Student: The target is molybdenum cofactor biosynthesis protein B, from bacteria.

Target sequence: MIKTAIVTISDKGSKGERKDETGKVLQDILEKEGYKVEYYKIIPDEINIISGELIKLCDEDKVNLIITNGGTGFSKRDVTPEATEKVIEKHVPGFGEAMRASSLSITPKAILSRGIAGIRKDSLIINLPGSPKAAAENLQAVLGAIPHGIEILLGEASECAR

Starting minibinder sequence: SDEPENERLMVLYGARFEKALAGVRNTKKLSLDEKLDAAAGWLMYFGAQDDPALARALEDGDEKRRVRRQARRFLRRFFKEKAARQ

A model of the two together, with the target as the first chain:
């Protein structure tokens, strides 16, 4: 029902030098919950490539839920939140807050995670961390809010259709 | 040379991704330079997936910078032409 994209942000993954375990874990979780994962890509940690792909998924492919993983840490190459910020129209800070609160109960290193969430047109974009375990935990922490959030978003988008 | 590769990039991939390019153009938070950088970076990366000659050209740092400058110049006209048709 809800069209979904998974975008793995990984320099090594984009070169075929690393198996994308996280993308597979996230796909399994989302499909179990009834999402239609129609799009899956691995792209490098390049701010312009990430922003361009997010725009394409939102504006051309009309994907309603975009889940990124990777590029949310403290390293110089970690630019996913900045690339996402450039293309969203509204911040949804509650997602980042919930994910970090959940992760802080497990590790103080969650302080270093910089993932955000936001809205572009009829799309919700959520940044997850790169490791399979952290990404799964963060997704689970917010999964209950996503269906209602998308429903509200799409209702706003179709309001003038009446 | 540089110019034939730039023309091939824009001919082959610009029309193919017209909606995505329009999305970049219409992203108001981005300055023109940021729009050009996003569109050029995105097209170069995905164009190279289907074009071995382009992929080889982008492996060299000097050639990559040259292709990027040419792509940005072409995209500036492309965005201007699309805006004028609106």
């Amino acid at each position: 029902m809800i069209k979904t994209a998974i975008v793995t942000i990984s320099d090594k993954g984009s070169k075929g030098e690393r198996k994308d375990e996280t993308g597979k874990v996230l796909q399994d979780i989302l499909e179990k919950e009834g999402y239609k994962v129609e799009y899956y890509k691995i792209i490098p940690d390049e701010i312009n490539i990430i922003s361009g792909e997010l725009i394409k998924l939102c504006d051309e492919d009309k994907v309603n839920l975009i889940i990124t993983n990777g590029g949310t840490g403290f390293s110089k190459r970690d630019v996913t939140p900045e690339a996402t910020e450039k293309v969203i129209e509204k911040h949804v800070p509650g997602f980042g807050e919930a994910m970090r609160a959940s992760s802080l109960s497990i590790t103080p290193k969650a302080i270093l995670s910089r993932g955000i969430a936001g809205i572009r047109k009829d799309s919700l974009i959520i940044n997850l961390p790169g490791s399979p375990k952290a990404a799964a935990e963060n997704l689970q922490a917010v999964l209950g809010a996503i269906p209602h959030g998308i429903e509200i978003l799409l209702g706003e988008a179709s309001e003038c259709a009446r | 040379s540089d110019e034939p590769e730039n023309e091939r990039l824009m001919v082959l991939y610009g029309a193919r991704f017209e909606k995505a390019l329009a999305g970049v153009r219409n992203t108001k938070k981005l300055s023109l330079d940021e729009k050009l950088d996003a569109a050029a970076g995105w097209l170069m990366y995905f164009g190279a997936q289907d074009d071995p000659a382009l992929a080889r050209a982008l492996e060299d740092g000097d050639e990559k910078r040259r292709v990027r400058r040419q792509a940005r110049r072409f995209l500036r006209r492309f965005f201007k032409e699309k805006a004028a048709r609106q």

All structures and binding outcomes here are computed predictions, not measurements.

The first design changes the binder with Gly41→Ala and Tyr45→Glu. Would it improve on our starting template?

Tutor: In helix 3, Gly41 grazes target Ile49, while Tyr45 rests against target Pro44 and Ile49. No, the prediction is a large setback. No reliable binding pose emerges, possibly because charged glutamate is a poor substitute for a ring covering a nonpolar patch.

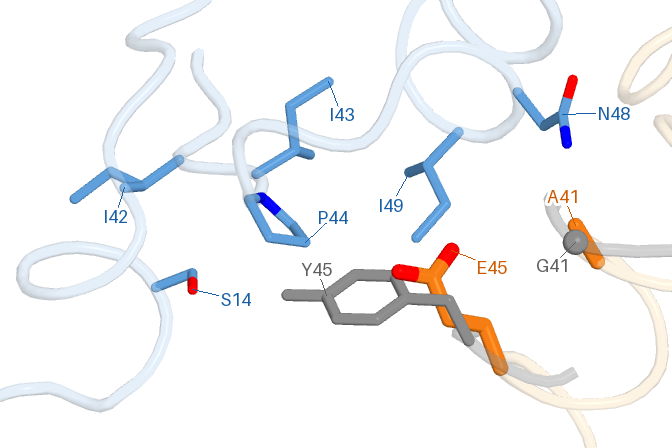
Tyr45→Glu and Gly41→Ala overlaid on the template's pose near target Pro44 and Ile49, with old side chains gray, new ones orange and target residues blue. Throughout, dashed lines are the polar contacts of just the one model drawn; the description keeps to bonds found in a majority of the models.

Student: Is Thr27→Glu with Glu34→Tyr better, worse or a tie?

Tutor: The binder's loop residue Thr27 hydrogen-bonds to target Arg120, and Glu34 in helix 3 forms a salt bridge with target Lys86. Much worse, as modelled. The binder cannot be placed with confidence. Losing the charge pair may matter, but neither change is tested alone.

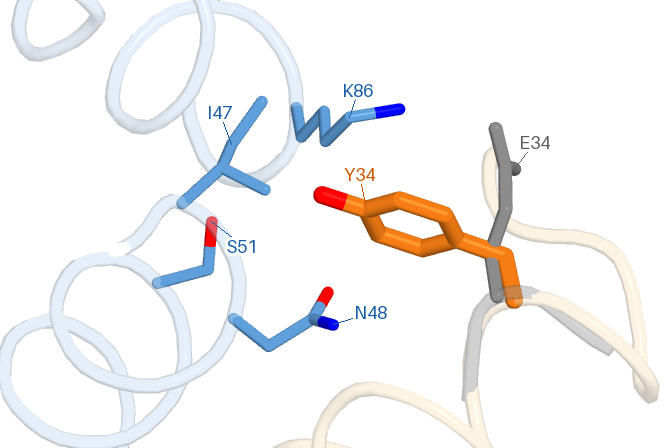
Glu34→Tyr overlaid on the template's pose near target Asn48, Ser51 and Lys86.

Student: Does Tyr45→Gln alone strengthen predicted binding?

Tutor: This again replaces the ring lying on target Pro44 and Ile49. No, predicted binding gets far weaker, with no dependable pose. Glutamine is neutral, so losing the broad aromatic surface seems costly even without an added charge.

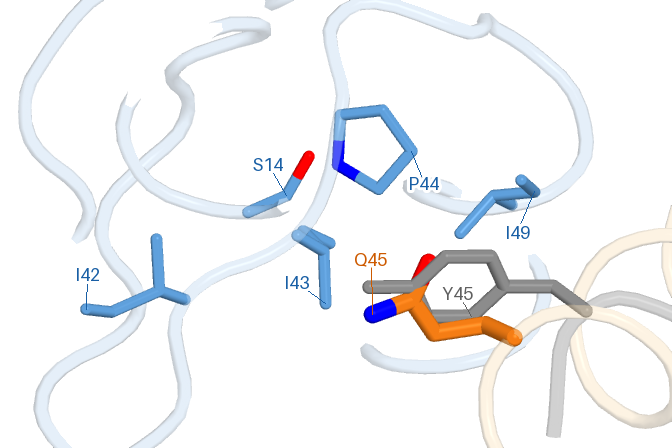
Tyr45→Gln beside target Pro44 and Ile49.

Student: Does Arg16→Phe with Thr27→Ile impair modelled binding?

Tutor: Arg16 in helix 1 only brushes target Glu60, while Thr27 bonds to target Arg120. Yes, binding is predicted to be severely impaired. The pose is uncertain, but isoleucine lacks threonine's hydroxyl, so the lost hydrogen bond is a plausible cause.

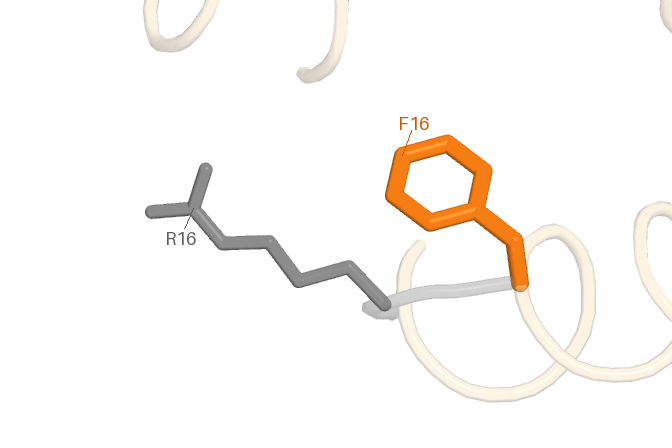
Arg16→Phe overlaid on the template's pose, with no target residue near enough to draw.

Student: Would swapping the template for the Ala38→Ile design help?

Tutor: Ala38 in helix 3 hardly reaches target Asn48. Yes, a large predicted improvement, and this becomes the template. Ile38 fits against target Asn48 and Ser51. The larger, branched side chain probably fills space that alanine leaves empty, since even polar residues offer surface to pack against.

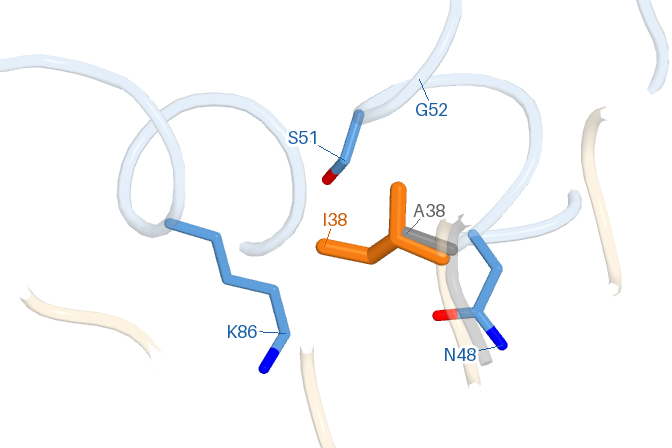
Ala38→Ile beside target Asn48, Ser51 and Gly52.

Student: How would you tag Gly23→Tyr with Phe46→Thr: better, worse or tie?

Tutor: Gly23 in helix 2 makes a backbone hydrogen bond to target Arg120, and Phe46 in helix 3 leans on target Lys41. Worse, by a wide computed margin, with no convincing pose. Tyrosine may crowd a close approach, or threonine may give up useful packing.

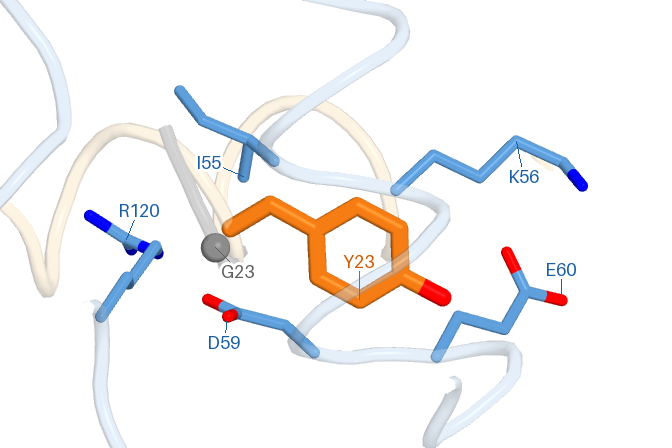
Gly23→Tyr near target Ile55, Asp59 and Arg120.

Student: Is Thr27→Ile with Trp42→Tyr expected to strengthen binding?

Tutor: Thr27 bonds to target Arg120. Trp42 in helix 3 covers target Gly52, Glu53 and Lys56, and hydrogen-bonds to that glutamate. No, expected binding is far weaker, and the new contacts are uncertain. Tyrosine may not match tryptophan's reach, though the isoleucine, shared with an earlier setback, could be responsible.

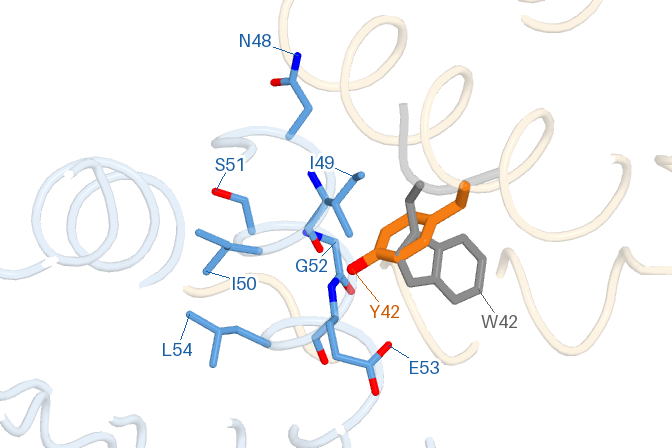
Trp42→Tyr overlaid on the template's pose near target Ile49, Gly52 and Glu53.

Student: Does Gly23→Leu with Phe46→Trp impair predicted binding?

Tutor: In the template, Gly23 bonds through its backbone to target Arg120, and Phe46 touches target Lys41. Yes, predicted binding is impaired. Leu23 now meets target Gly52, Ile55 and Lys56, while Trp46 contacts target Ile43 and Glu53, hydrogen-bonding to the latter. However, binder Ala20 loses its packing on target Lys56 and its backbone bond to target Glu60, and binder Lys19 trades packing against that glutamate for a salt bridge. The added bulk may shift helix 2, costing more than the new contacts repay.

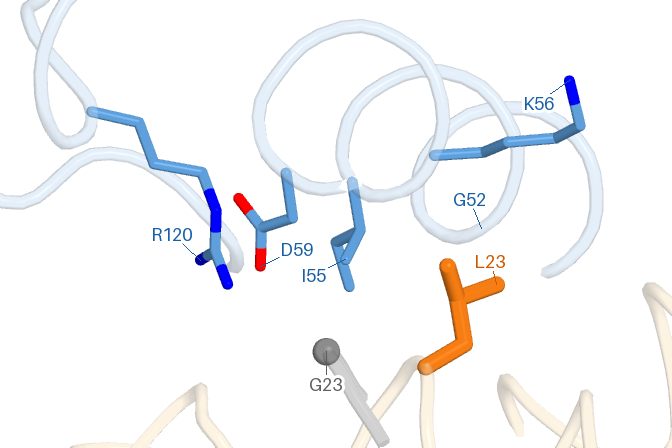
Gly23→Leu beside target Gly52, Ile55 and Lys56.

Student: Would Ala20→Phe with Phe46→Glu make a better template?

Tutor: Ala20 in helix 2 touches target Lys56 and bonds through its backbone to target Glu60, while Phe46 lies against target Lys41. Yes, a computed improvement, and both changes carry forward. Phe20 keeps alanine's contacts and adds target Gly52 and Ile55. Glu46 forms a salt bridge with target Lys41, though it sits near the like-charged target Glu53. Either the wider packing or the charge pair could explain the gain.

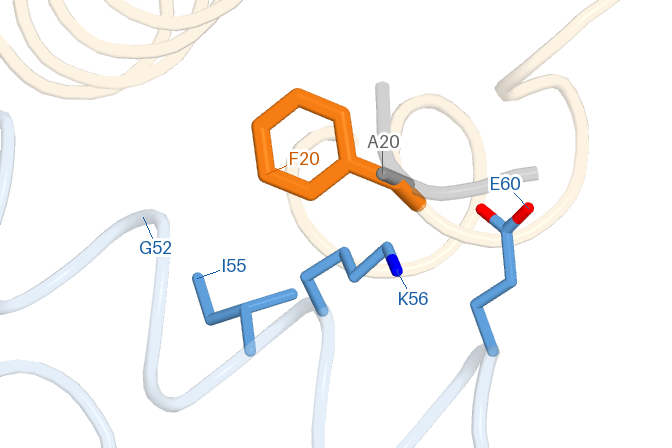
Ala20→Phe beside target Gly52, Ile55, Lys56 and Glu60.

Student: Better, worse or tie for Phe17→Tyr with Phe20→Gly?

Tutor: The binder's loop residue Phe17 rests on target Lys56, and Phe20 spans target Gly52, Ile55 and Lys56. Far worse in the prediction, with no trustworthy pose. Glycine removes the side chain and may loosen helix 2, although the tyrosine could also contribute.

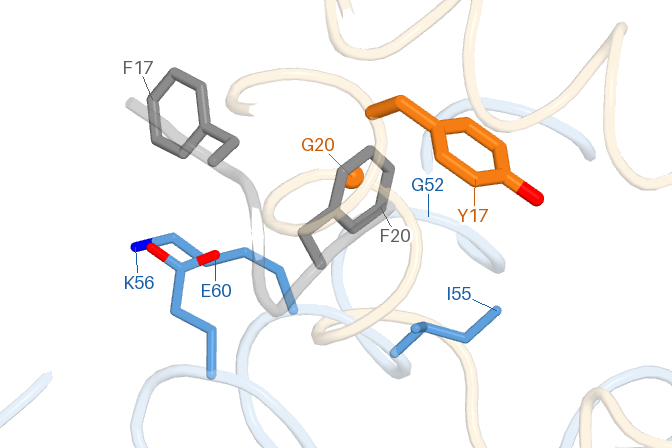
Phe20→Gly and Phe17→Tyr overlaid on the template's pose near target Ile55, Lys56 and Glu60.

Student: Does Asp37→His with Ile38→Tyr strengthen modelled binding?

Tutor: Asp37 in helix 3 skims target Asn48, and Ile38 nestles against target Asn48 and Ser51. No, modelled binding becomes much weaker, and the binder's placement is unclear. A space that suits isoleucine may be too tight for tyrosine, but the histidine's effect is not separated.

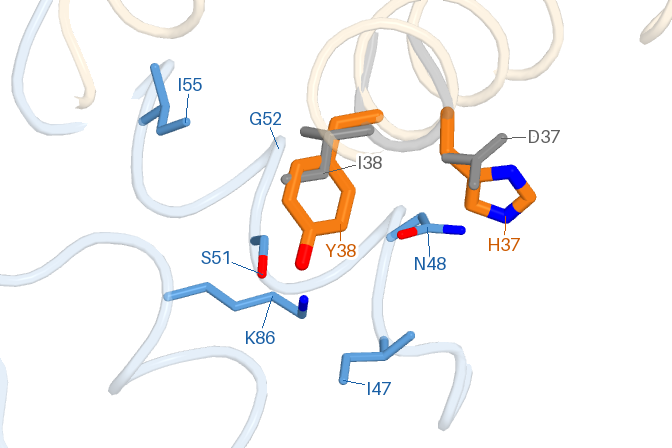
Ile38→Tyr and Asp37→His overlaid on the template's pose near target Asn48 and Ser51.

Student: Is Phe17→His with Gly47→Met predicted to impair binding?

Tutor: Phe17 touches target Lys56, while Gly47 in helix 3 has no lasting target contact. No, predicted binding improves, and both changes join the template. His17 lies against target Glu60 and hydrogen-bonds to it, which may suit this spot better than a nonpolar ring. Met47 still makes no steady contact, though it might stabilize its helix.

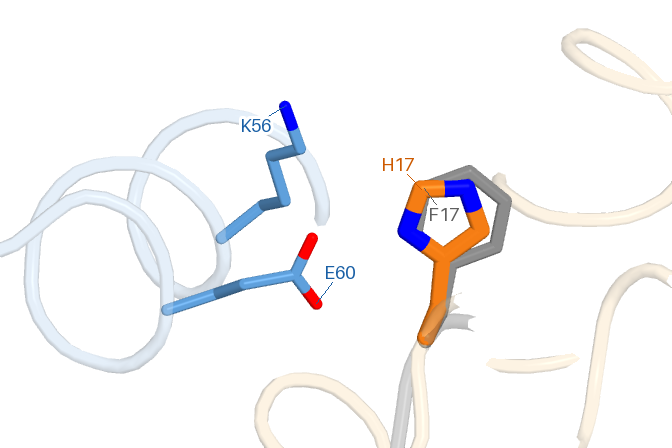
Phe17→His near target Lys56 and Glu60.

Student: Would we gain by swapping to Phe20→Ala with Asp51→His?

Tutor: Phe20 covers target Gly52, Ile55 and Lys56, and the binder's loop residue Asp51 has no regular partner on the target. No, it is predicted to be a lateral move, so the template stays. Ala20 touches target Lys56 and Glu60 and keeps the backbone bond, while His51 gains no steady contact. The ring thus seems dispensable, hinting that binder Glu46 mattered in the earlier gain.

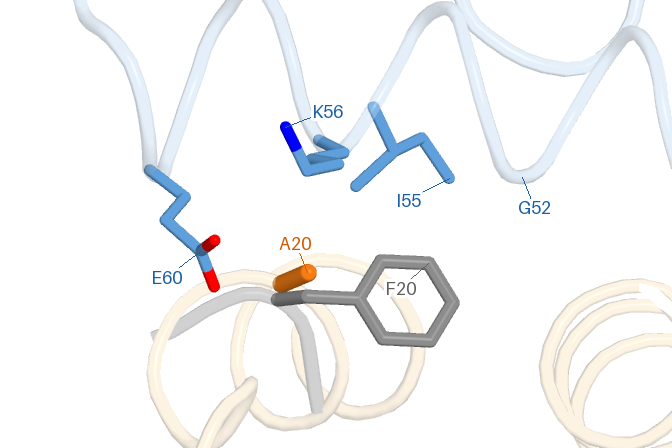
Phe20→Ala beside target Ile55, Lys56 and Glu60.

Student: Which tag fits Phe20→Met with Thr27→Asp: better, worse or tie?

Tutor: Phe20 occupies that same patch, and Thr27 hydrogen-bonds to target Arg120. A computed tie, so neither change is kept. Met20 preserves the ring's contacts and also presses on target Glu60. Asp27 forms a salt bridge with target Arg120, while binder Ile38 loses its packing against target Asn48. Both replacements appear able to do their predecessors' jobs.

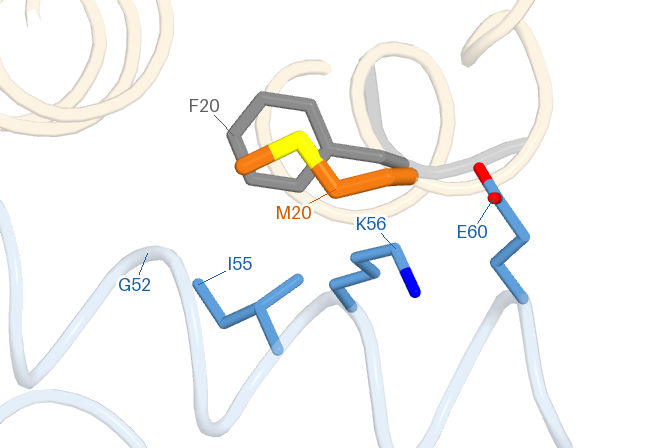
Phe20→Met beside target Gly52, Ile55, Lys56 and Glu60.

Student: Does Glu18→His with Lys29→Phe strengthen predicted binding?

Tutor: Glu18 in helix 2 scarcely meets target Glu60. The binder's loop residue Lys29 hydrogen-bonds to the backbone of target Glu85 and Ile88 and lies along target Lys86. No, predicted binding stays about the same, and the template stands. His18 remains peripheral, Phe29 settles on target Val87 and Glu89, and binder Ile38 slips off target Asn48. New packing may offset the lost bonds.

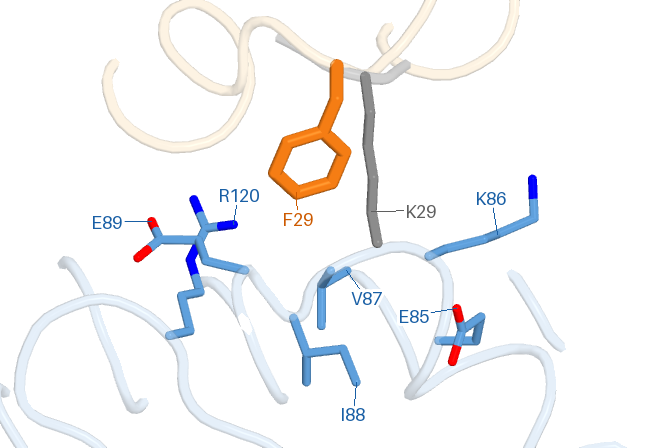
Lys29→Phe near target Glu85, Lys86, Val87, Ile88 and Glu89.

Student: Which design is best overall?

Tutor: The one carrying Phe17→His, Ala20→Phe, Ala38→Ile, Phe46→Glu and Gly47→Met. It is predicted to bind far better than the start, with a confidently modelled interface.

Final sequence: SDEPENERLMVLYGARHEKFLAGVRNTKKLSLDEKLDIAAGWLMYEMAQDDPALARALEDGDEKRRVRRQARRFLRRFFKEKAARQ

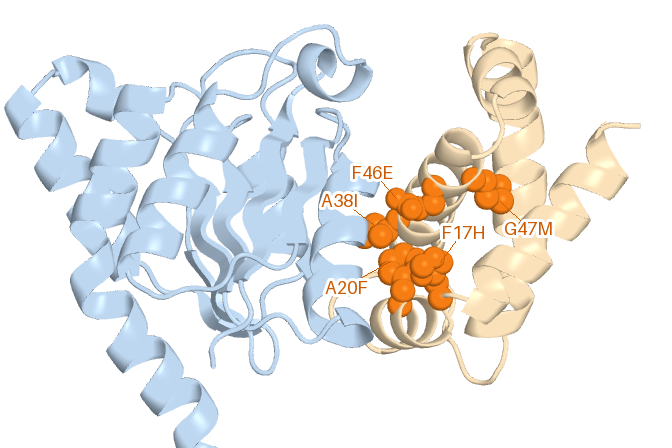
The final complex, with the target pale blue, the binder pale orange and side chains that differ from the start as orange spheres.

Student: What does this target want from a binder?

Tutor: The predictions most clearly favor two residues in binder helix 3: aromatic Tyr45 over target Pro44 and Ile49, and branched, nonpolar Ile38 against target Asn48 and Ser51. Paired changes give less direct support for Trp42 at target Glu53, for acidic Glu34 and Glu46 facing target Lys86 and Lys41, and for His17 bonding to target Glu60.

Binder position 27 seems to suit a short polar partner for target Arg120, either threonine or aspartate. Position 20 accepts alanine, phenylalanine or methionine, and position 29 lysine or phenylalanine.

The predictions argue against glutamine at binder position 45. On evidence from pairs, they also disfavor glutamate there, bulk at 23, glycine at 20, isoleucine or glutamate at 27, and tyrosine at 38.